An antibody Fv against a STAS/SEC14 domain-containing protein from Pseudodesulfovibrio

The site on this STAS/SEC14 domain-containing protein from Pseudodesulfovibrio poses a mixed chemical problem. A helix presents several aspartates and an arginine beside small and medium hydrophobic residues, flanked by a strand and loops. A binder must cover the nonpolar surface while compensating any charged group it takes out of water. All structures and outcomes here come from a structural model and are unverified predictions.

Target sequence: MPIRYHSEVEGDHLHVVIAGSLCSVEEMICYIDRIHDDLVLAGLCRVLADETNCHVHMNFDALKHALDQIHEPEELLVAGRKSAVVSSGINHVLSRHMLDPIGPIKVFTDEEAARRWLAEV

Starting design: VH: EVQLQQSGPELVKPGASVKVSCKASGYTFTDYYIYWVKQNHGESLEWIAYIFPGDENIFYNQKFQGKATVTLDKSSSTAFMHLNSLTSEDSAVYYCARVKRGDYFWGQGTLVTVSA VL: QAVVTQESALTTSPGETVTLTCRSSTGAVKEGHGPNWVQEKPDHLFSGLIGVTSKRFPGVPARFSGSLTGDKAVLTITGAQTEDEAIYFCALPYGGNTVFGGGTKLTVL

Co-folded model of the target and the binder:
């Protein structure tokens, strides 16, 4: 099933739900670009990305290639920028390995923990 | 060349409905938000709603819930705004705008006049 | 509820530098707010000028610049021209709720 994207504003952060099968670099670049657009449109710099129903079907090299092409837009290089990613299962291990080194990103299995960290100053 | 062509002026009676169209060309319609904005009597601007045509994710200003309904036709690259139960306070110029990363491209506006 | 405040009117002369300001009732305007500037000319001709604080929209003359100064957003017109006579709106996004200022009418005499 192709990836599905839904977002809404929740107070001072963006809440994004990503679901389906992530099978290509192009899909990953697109949904991350969409997150960046939605943050800028809303005047927000924090996002809770729920990926618990997203199944990554990309090997390590493909995933690294996708991440190497993704850059924070200049508009989001601001104090307080945070991305909390909630994931589960094998996807969580891979996501933590690939994403935690990327600046303001932190990966969680517990949505409440993610929300607490996202709310910290 | 990017263009947002809006439908022409509307003169309607109180209690009627109106449908304003916004036809996009010169870019990929499904990649950009479309914003709807009201200009009250040539002065203040208020956002009404915005929609992402790619997945039809819609956001309404709470003030306009029940008054405005936004729809689209992807095959014609056209967005629509339906205003119902019109009163004289709905007389305004209504704009659509394409938005990406805070960059706005505006349509030419549609004058709606509600007259007894 | 946020209120965006702009000067109601300013007068300048051709060749002069003029500065328009945009303030938020909720506090200092920050880079994360992404202030936008829009020009309205006669007959409801809206043109985007500046997006996301300082990014000029393609085709916008270089005399227009946007910045943040102190606690406000600023639009600067360096070397104003007679065709710059217009109304200038500031827009600030607040968590999905974009708020427009009342507009500044710039007169160039």
């Amino acid at each position: 099933m192709p990836i599905r994207y839904h977002s809404e504003v929740e107070g001072d952060h963006l809440h994004v739900v990503i679901a389906g099968s992530l099978c290509s670099v192009e899909e990953m670049i697109c949904y991350i670009d969409r997150i960046h657009d939605d943050l800028v449109l809303a005047g927000l710099c924090r996002v809770l990305a729920d990926e618990t129903n997203c199944h990554v079907h990309m090997n390590f090299d493909a995933l690294k290639h996708a991440l190497d092409q993704i850059h924070e837009p200049e508009e989001l290089l601001v104090a307080g920028r945070k991305s909390a990613v909630v994931s589960s299962g094998i996807n969580h291990v891979l996501s933590r390995h690939m994403l935690d080194p990327i600046g303001p990103i932190k990966v969680f299995t517990d949505e409440e923990a993610a929300r607490r960290w996202l709310a910290e100053v | 060349e990017v263009q947002l062509q809006q439908s022409g002026p509307e003169l309607v009676k109180p209690g009627a409905s109106v449908k304003v169209s916004c036809k996009a060309s010169g870019y990929t319609f499904t990649d950009y938000y479309i914003y709807w904005v009201k200009q009250n009597h040539g002065e203040s601007l208020e956002w009404i709603a915005y929609i992402f045509p790619g997945d039809e994710n819609i956001f309404y200003n709470q003030k306009f819930q029940g008054k405005a309904t936004v729809t689209l036709d992807k095959s014609s690259s056209t967005a629509f705004m339906h205003l119902n139960s019109l009163t004289s306070e709905d007389s305004a110029v209504y704009y659509c705008a394409r938005v990406k990363r805070g960059d706005y491209f505006w349509g030419q506006g549609t004058l709606v006049t509600v007259s007894a | 509820q946020a209120v965006v405040t702009q000067e109601s009117a300013l007068t300048t002369s051709p060749g002069e530098t003029v500065t328009l300001t945009c303030r938020s009732s909720t506090g200092a305007v920050k880079e994360g707010h992404g202030p936008n500037w829009v020009q309205e000319k006669p007959d409801h001709l809206f043109s985007g000028l500046i997006g996301v604080t300082s990014k000029r929209f393609p085709g916008v003359p270089a005399r227009f610049s946007g910045s943040l100064t102190g606690d406000k957003a600023v639009l600067t017109i360096t070397g104003a021209q007679t065709e710059d006579e217009a109304i200038y709106f500031c827009a600030l996004p607040y968590g999905g709720n974009t708020v427009f200022g009342g507009g500044t009418k710039l007169t160039v005499l």

HC and LC denote the binder's heavy and light chains, each numbered sequentially. Every step is compared with the reference, the best design so far, which is initially the starting design.

Step 1, HC D55N, makes predicted binding far weaker. HC Asp55 in CDR-H2 forms a salt bridge with target Arg34, and with asparagine the model cannot place the antibody reliably. The amide keeps roughly the same shape, so the missing negative charge is the likely cause.

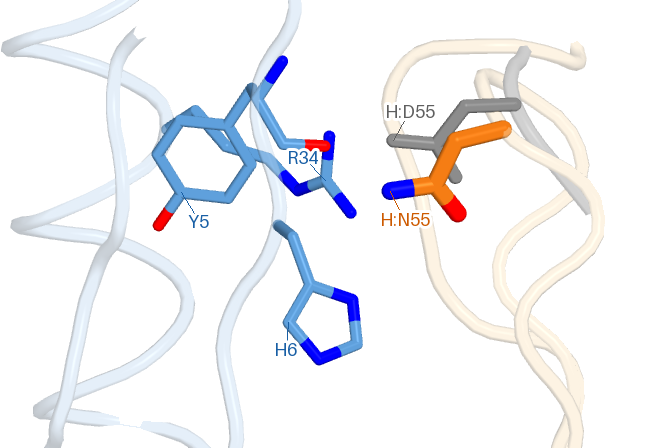
HC D55N overlaid on the reference pose near target Tyr5, His6 and Arg34, with the old side chain gray, the new one orange and target residues blue. Each close-up shows one of several predicted models, with close polar atoms joined by dashes; a bond that most other predictions lack is treated as absent in the text.

In step 2, HC F52L ranks far worse. HC Phe52, also in CDR-H2, lies against target Arg34, whereas the leucine variant has no dependable binding geometry. An aromatic face can stack on an arginine in a way that a branched aliphatic group cannot, which may explain the loss.

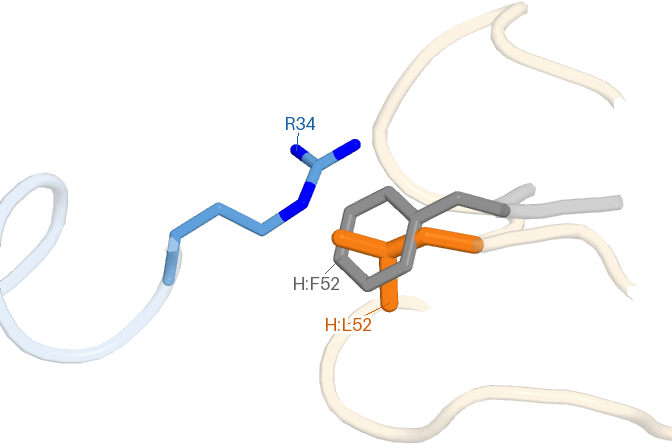
HC F52L beside target Arg34.

With HC Y50F in step 3, computed binding goes down sharply. HC Tyr50 in CDR-H2 rests on target Leu41, and removing only its hydroxyl leaves the pose uncertain. That nonpolar contact does not explain why the hydroxyl should matter.

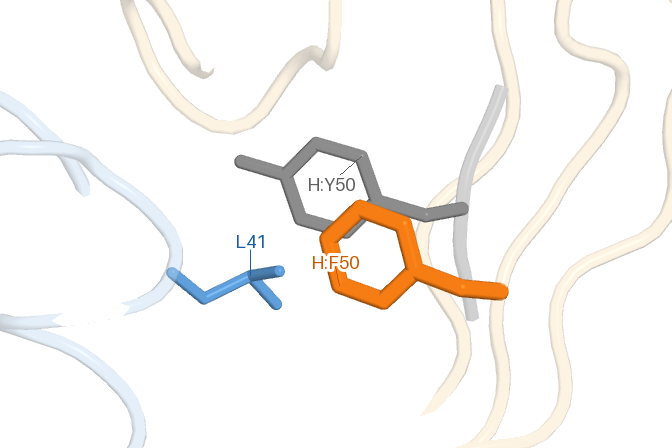
HC Y50F beside target Leu41.

Step 4 tries HC Y50N, which is expected to be a weaker binder. Asparagine makes no lasting contact with the target. HC Tyr33 gains a hydrogen bond to target Arg34 but loses its packing against Asp38, HC Arg101 loses its packing against target Asp37, and LC Gly95 loses its backbone bond to target Ala42. The setback is smaller than with phenylalanine, so ring packing alone seems insufficient to account for this position.

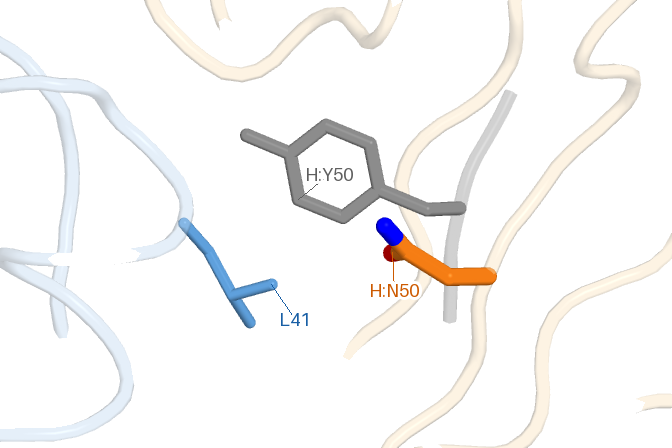
HC Y50N near target Leu41.

LC G95S, in step 5, is predicted to strengthen binding and becomes the reference. LC Gly95 in CDR-L3 forms a backbone-to-backbone hydrogen bond with target Ala42. Serine keeps it and adds a bond to the backbone of target Gly11, plausibly tying the loop down with little added bulk. Elsewhere, HC Tyr33 gains a hydrogen bond to target Arg34, and HC Asn57 gains bonds to target His6 and Ser7.

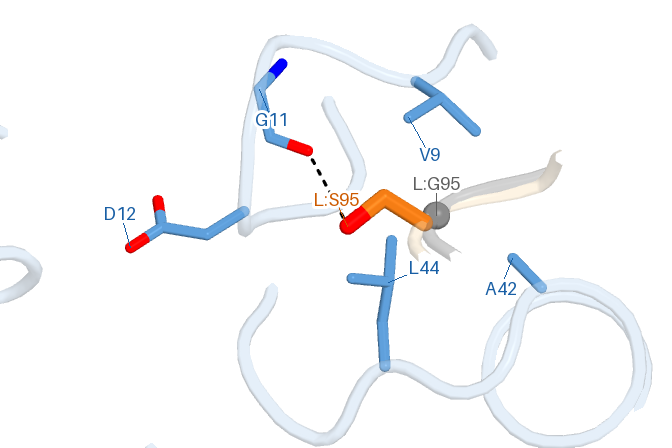
LC G95S among target Val9, Gly11, Asp12, Ala42 and Leu44.

Step 6 makes the neighboring mutation LC G96A, and predicted binding is much weaker. LC Gly96 also bonds through its backbone to target Ala42, but the alanine variant cannot be positioned with confidence. The methyl group may crowd this close approach, or the loop may need a conformation that favors glycine.

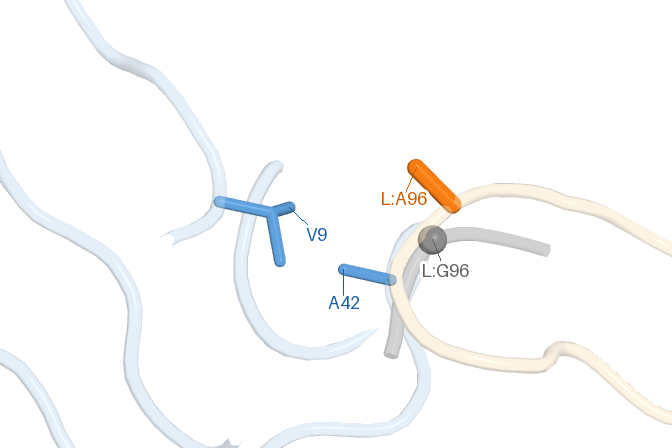
LC G96A near target Val9 and Ala42.

In step 7, HC R101Y ranks better and joins LC G95S in the reference. HC Arg101 in CDR-H3 forms salt bridges with target Asp33 and Asp37 and touches Asp37, Val40 and Pro73. Tyrosine keeps that packing and extends it to target Asp33 and His36. It hydrogen bonds to both the side chain and backbone of Asp33, while its own backbone bonds to Asp37. The arginine's salt bridges are gone, as is the one from HC Lys100 to target Asp37. Broad coverage with hydrogen bonding appears to outweigh charge pairing here, despite the acidic surface.

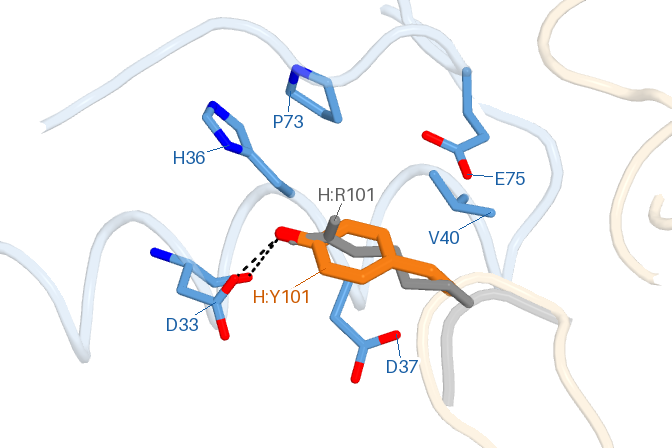
HC R101Y with target Asp33, His36, Asp37, Val40, Pro73 and Glu75.

HC F52Q, in step 8, sends computed binding far down. The contact between HC Phe52 and target Arg34 gives way to an unreliable pose. Since neither polar glutamine nor nonpolar leucine substitutes well, the aromatic ring itself probably matters.

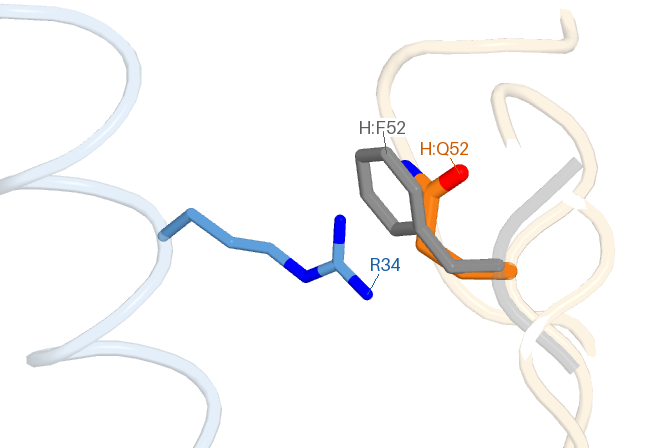
HC F52Q beside target Arg34.

The HC D55S variant of step 9 is expected to be a far weaker binder. Serine cannot reproduce the salt bridge from HC Asp55 to target Arg34, and no convincing complex emerges. Serine and asparagine can both hydrogen bond, which again points to charge as the missing property.

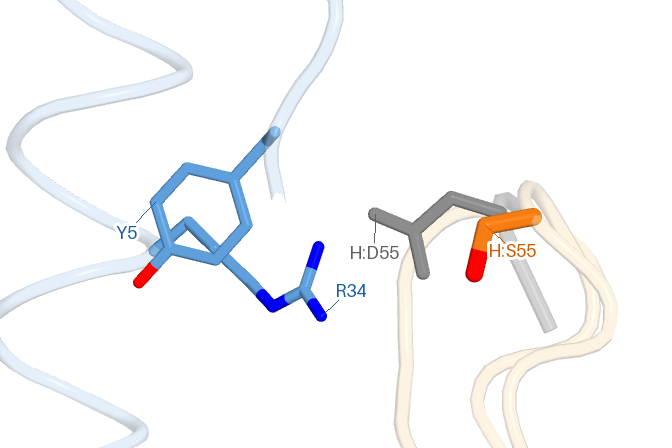
HC D55S overlaid on the reference pose near target Tyr5 and Arg34.

Step 10, HC Y33D, is predicted to weaken binding greatly. HC Tyr33 in CDR-H1 hydrogen bonds to target Arg34 and Asp38 and lies against Asp38 and Leu41. With aspartate, the placement becomes uncertain. The short side chain presumably gives up the ring's coverage while bringing negative charge toward target Asp37 and Asp38.

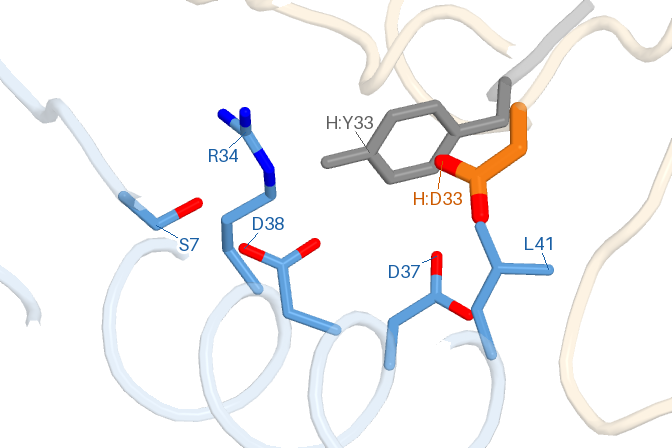
HC Y33D overlaid on the reference pose near target Ser7, Arg34, Asp37, Asp38 and Leu41.

In step 11, HC Y101G ranks far worse. Glycine removes the side chain that spans target Asp33, His36, Asp37, Val40 and Pro73, and the model finds no trustworthy pose. Arginine and tyrosine both reach across this patch, suggesting that it needs a large residue. Glycine may also loosen CDR-H3.

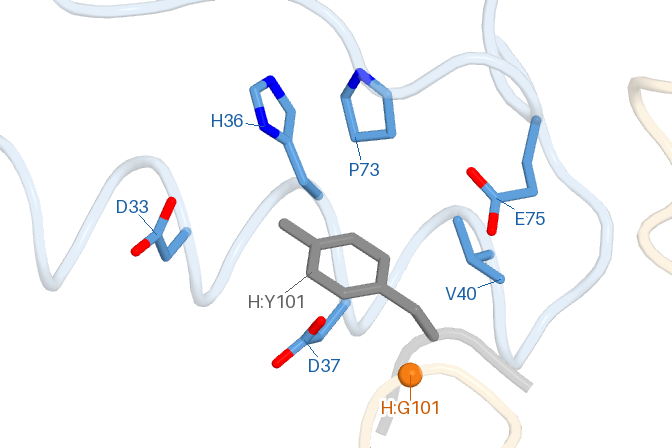
HC Y101G with target Asp33, His36, Asp37, Val40, Pro73 and Glu75.

Predicted binding is far weaker with HC Y35I in step 12. HC Tyr35 in CDR-H1 only grazes target Leu41, yet the isoleucine variant has no well-defined pose. So slight a contact does not explain the result, though the tyrosine might support neighboring binder residues.

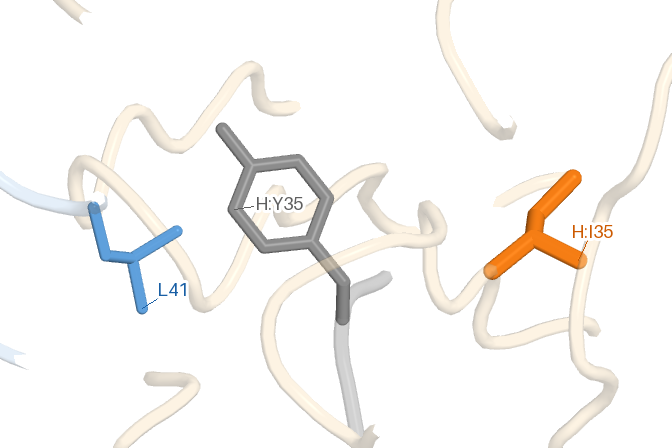
HC Y35I overlaid on the reference pose near target Leu41.

Step 13 introduces HC N57L, and computed binding goes down steeply. HC Asn57 in CDR-H2 hydrogen bonds to target His6 and Ser7, including the Ser7 backbone. Leucine is of similar size but its side chain cannot make these bonds, a likely reason that its pose is doubtful.

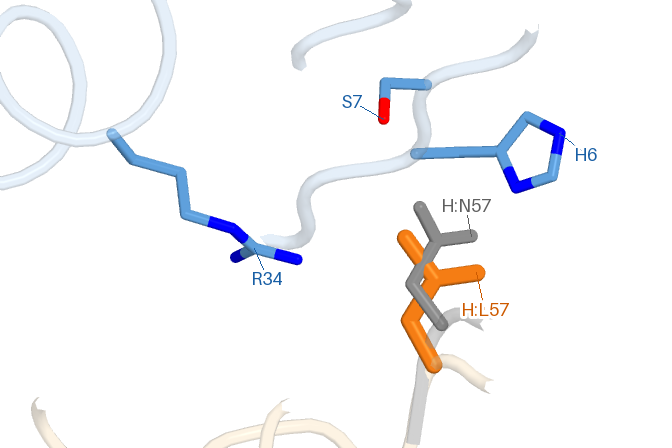
HC N57L near target His6, Ser7 and Arg34.

With LC F57N in step 14, predicted binding is stronger, and the mutation is carried into the reference. Neither phenylalanine nor asparagine at this CDR-L2 position holds a steady contact with the target. Elsewhere, LC Glu31 now meets target Val78 and LC Pro93 meets target Ala42, while HC Lys100 loses its packing against target Asp37. Any benefit appears indirect, and the contacts do not show how it arises.

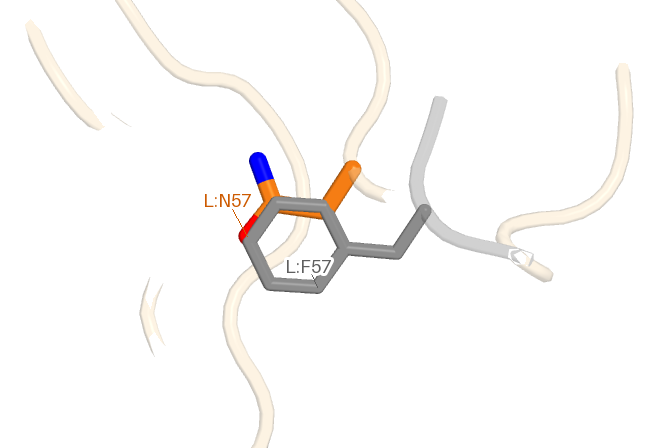
LC F57N, with no target residue close enough to be drawn.

Step 15, HC Y50I, ranks far worse. Isoleucine still touches target Leu41, as HC Tyr50 does, but the pose shifts. HC Asn57 loses its hydrogen bond to target His6, and LC Pro93 loses contact with target Ala42. Together with the phenylalanine and asparagine variants, this suggests that tyrosine's shape and hydroxyl jointly help seat the antibody.

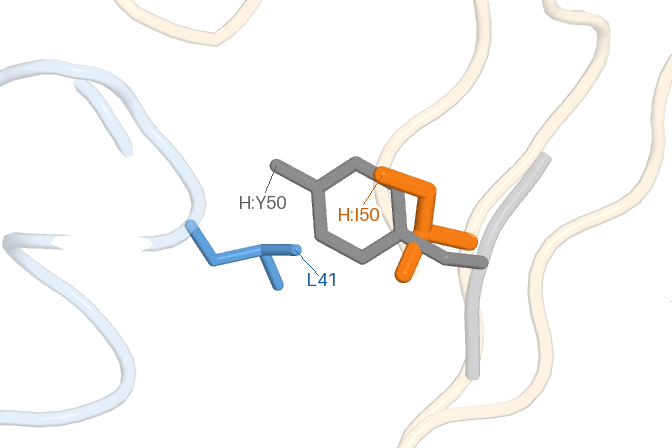
HC Y50I beside target Leu41.

The best design carries HC R101Y and LC G95S/F57N. It ranks far better than the start, and its predicted interface is confident.

Final design: VH: EVQLQQSGPELVKPGASVKVSCKASGYTFTDYYIYWVKQNHGESLEWIAYIFPGDENIFYNQKFQGKATVTLDKSSSTAFMHLNSLTSEDSAVYYCARVKYGDYFWGQGTLVTVSA VL: QAVVTQESALTTSPGETVTLTCRSSTGAVKEGHGPNWVQEKPDHLFSGLIGVTSKRNPGVPARFSGSLTGDKAVLTITGAQTEDEAIYFCALPYSGNTVFGGGTKLTVL

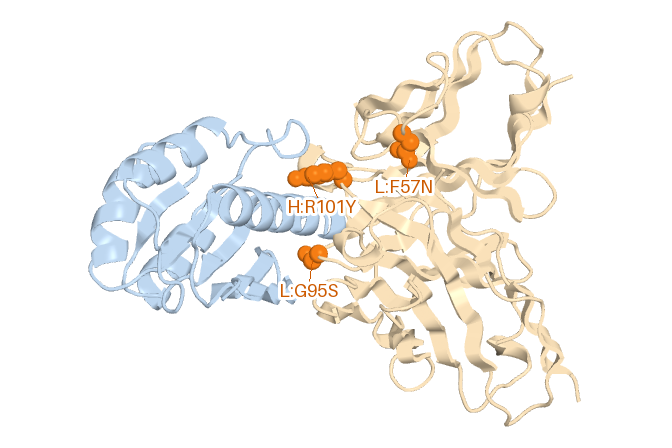
The whole final complex, with the target pale blue, the binder pale orange and side chains that differ from the start as orange spheres.

The predictions favor a binder that covers the target helix with aromatic side chains. HC Tyr101 spans the patch from target Asp33 to Val40 and reaches Pro73, while HC Tyr33 bonds to target Arg34 and Asp38. Target Arg34 also prefers a ring at HC position 52 and a negative charge at HC position 55. Around target Leu41, tyrosine is favored over every replacement tried at HC positions 33, 35 and 50.

At the edges, the model favors compact residues that hydrogen bond: HC Asn57 against target His6 and Ser7, LC Ser95 against target Gly11 and Ala42, and LC Gly96 against that same alanine. Asparagine is preferred to phenylalanine at LC position 57, away from the target. HC Lys100 and LC Lys55 pair with target Asp33 and Glu75 respectively, though neither lysine was varied.

The changes to avoid, by these predictions, are neutralizing HC Asp55, removing the interface rings or the HC Tyr50 hydroxyl, putting an acid at HC position 33, making HC position 57 hydrophobic, and adding even a methyl group at LC Gly96.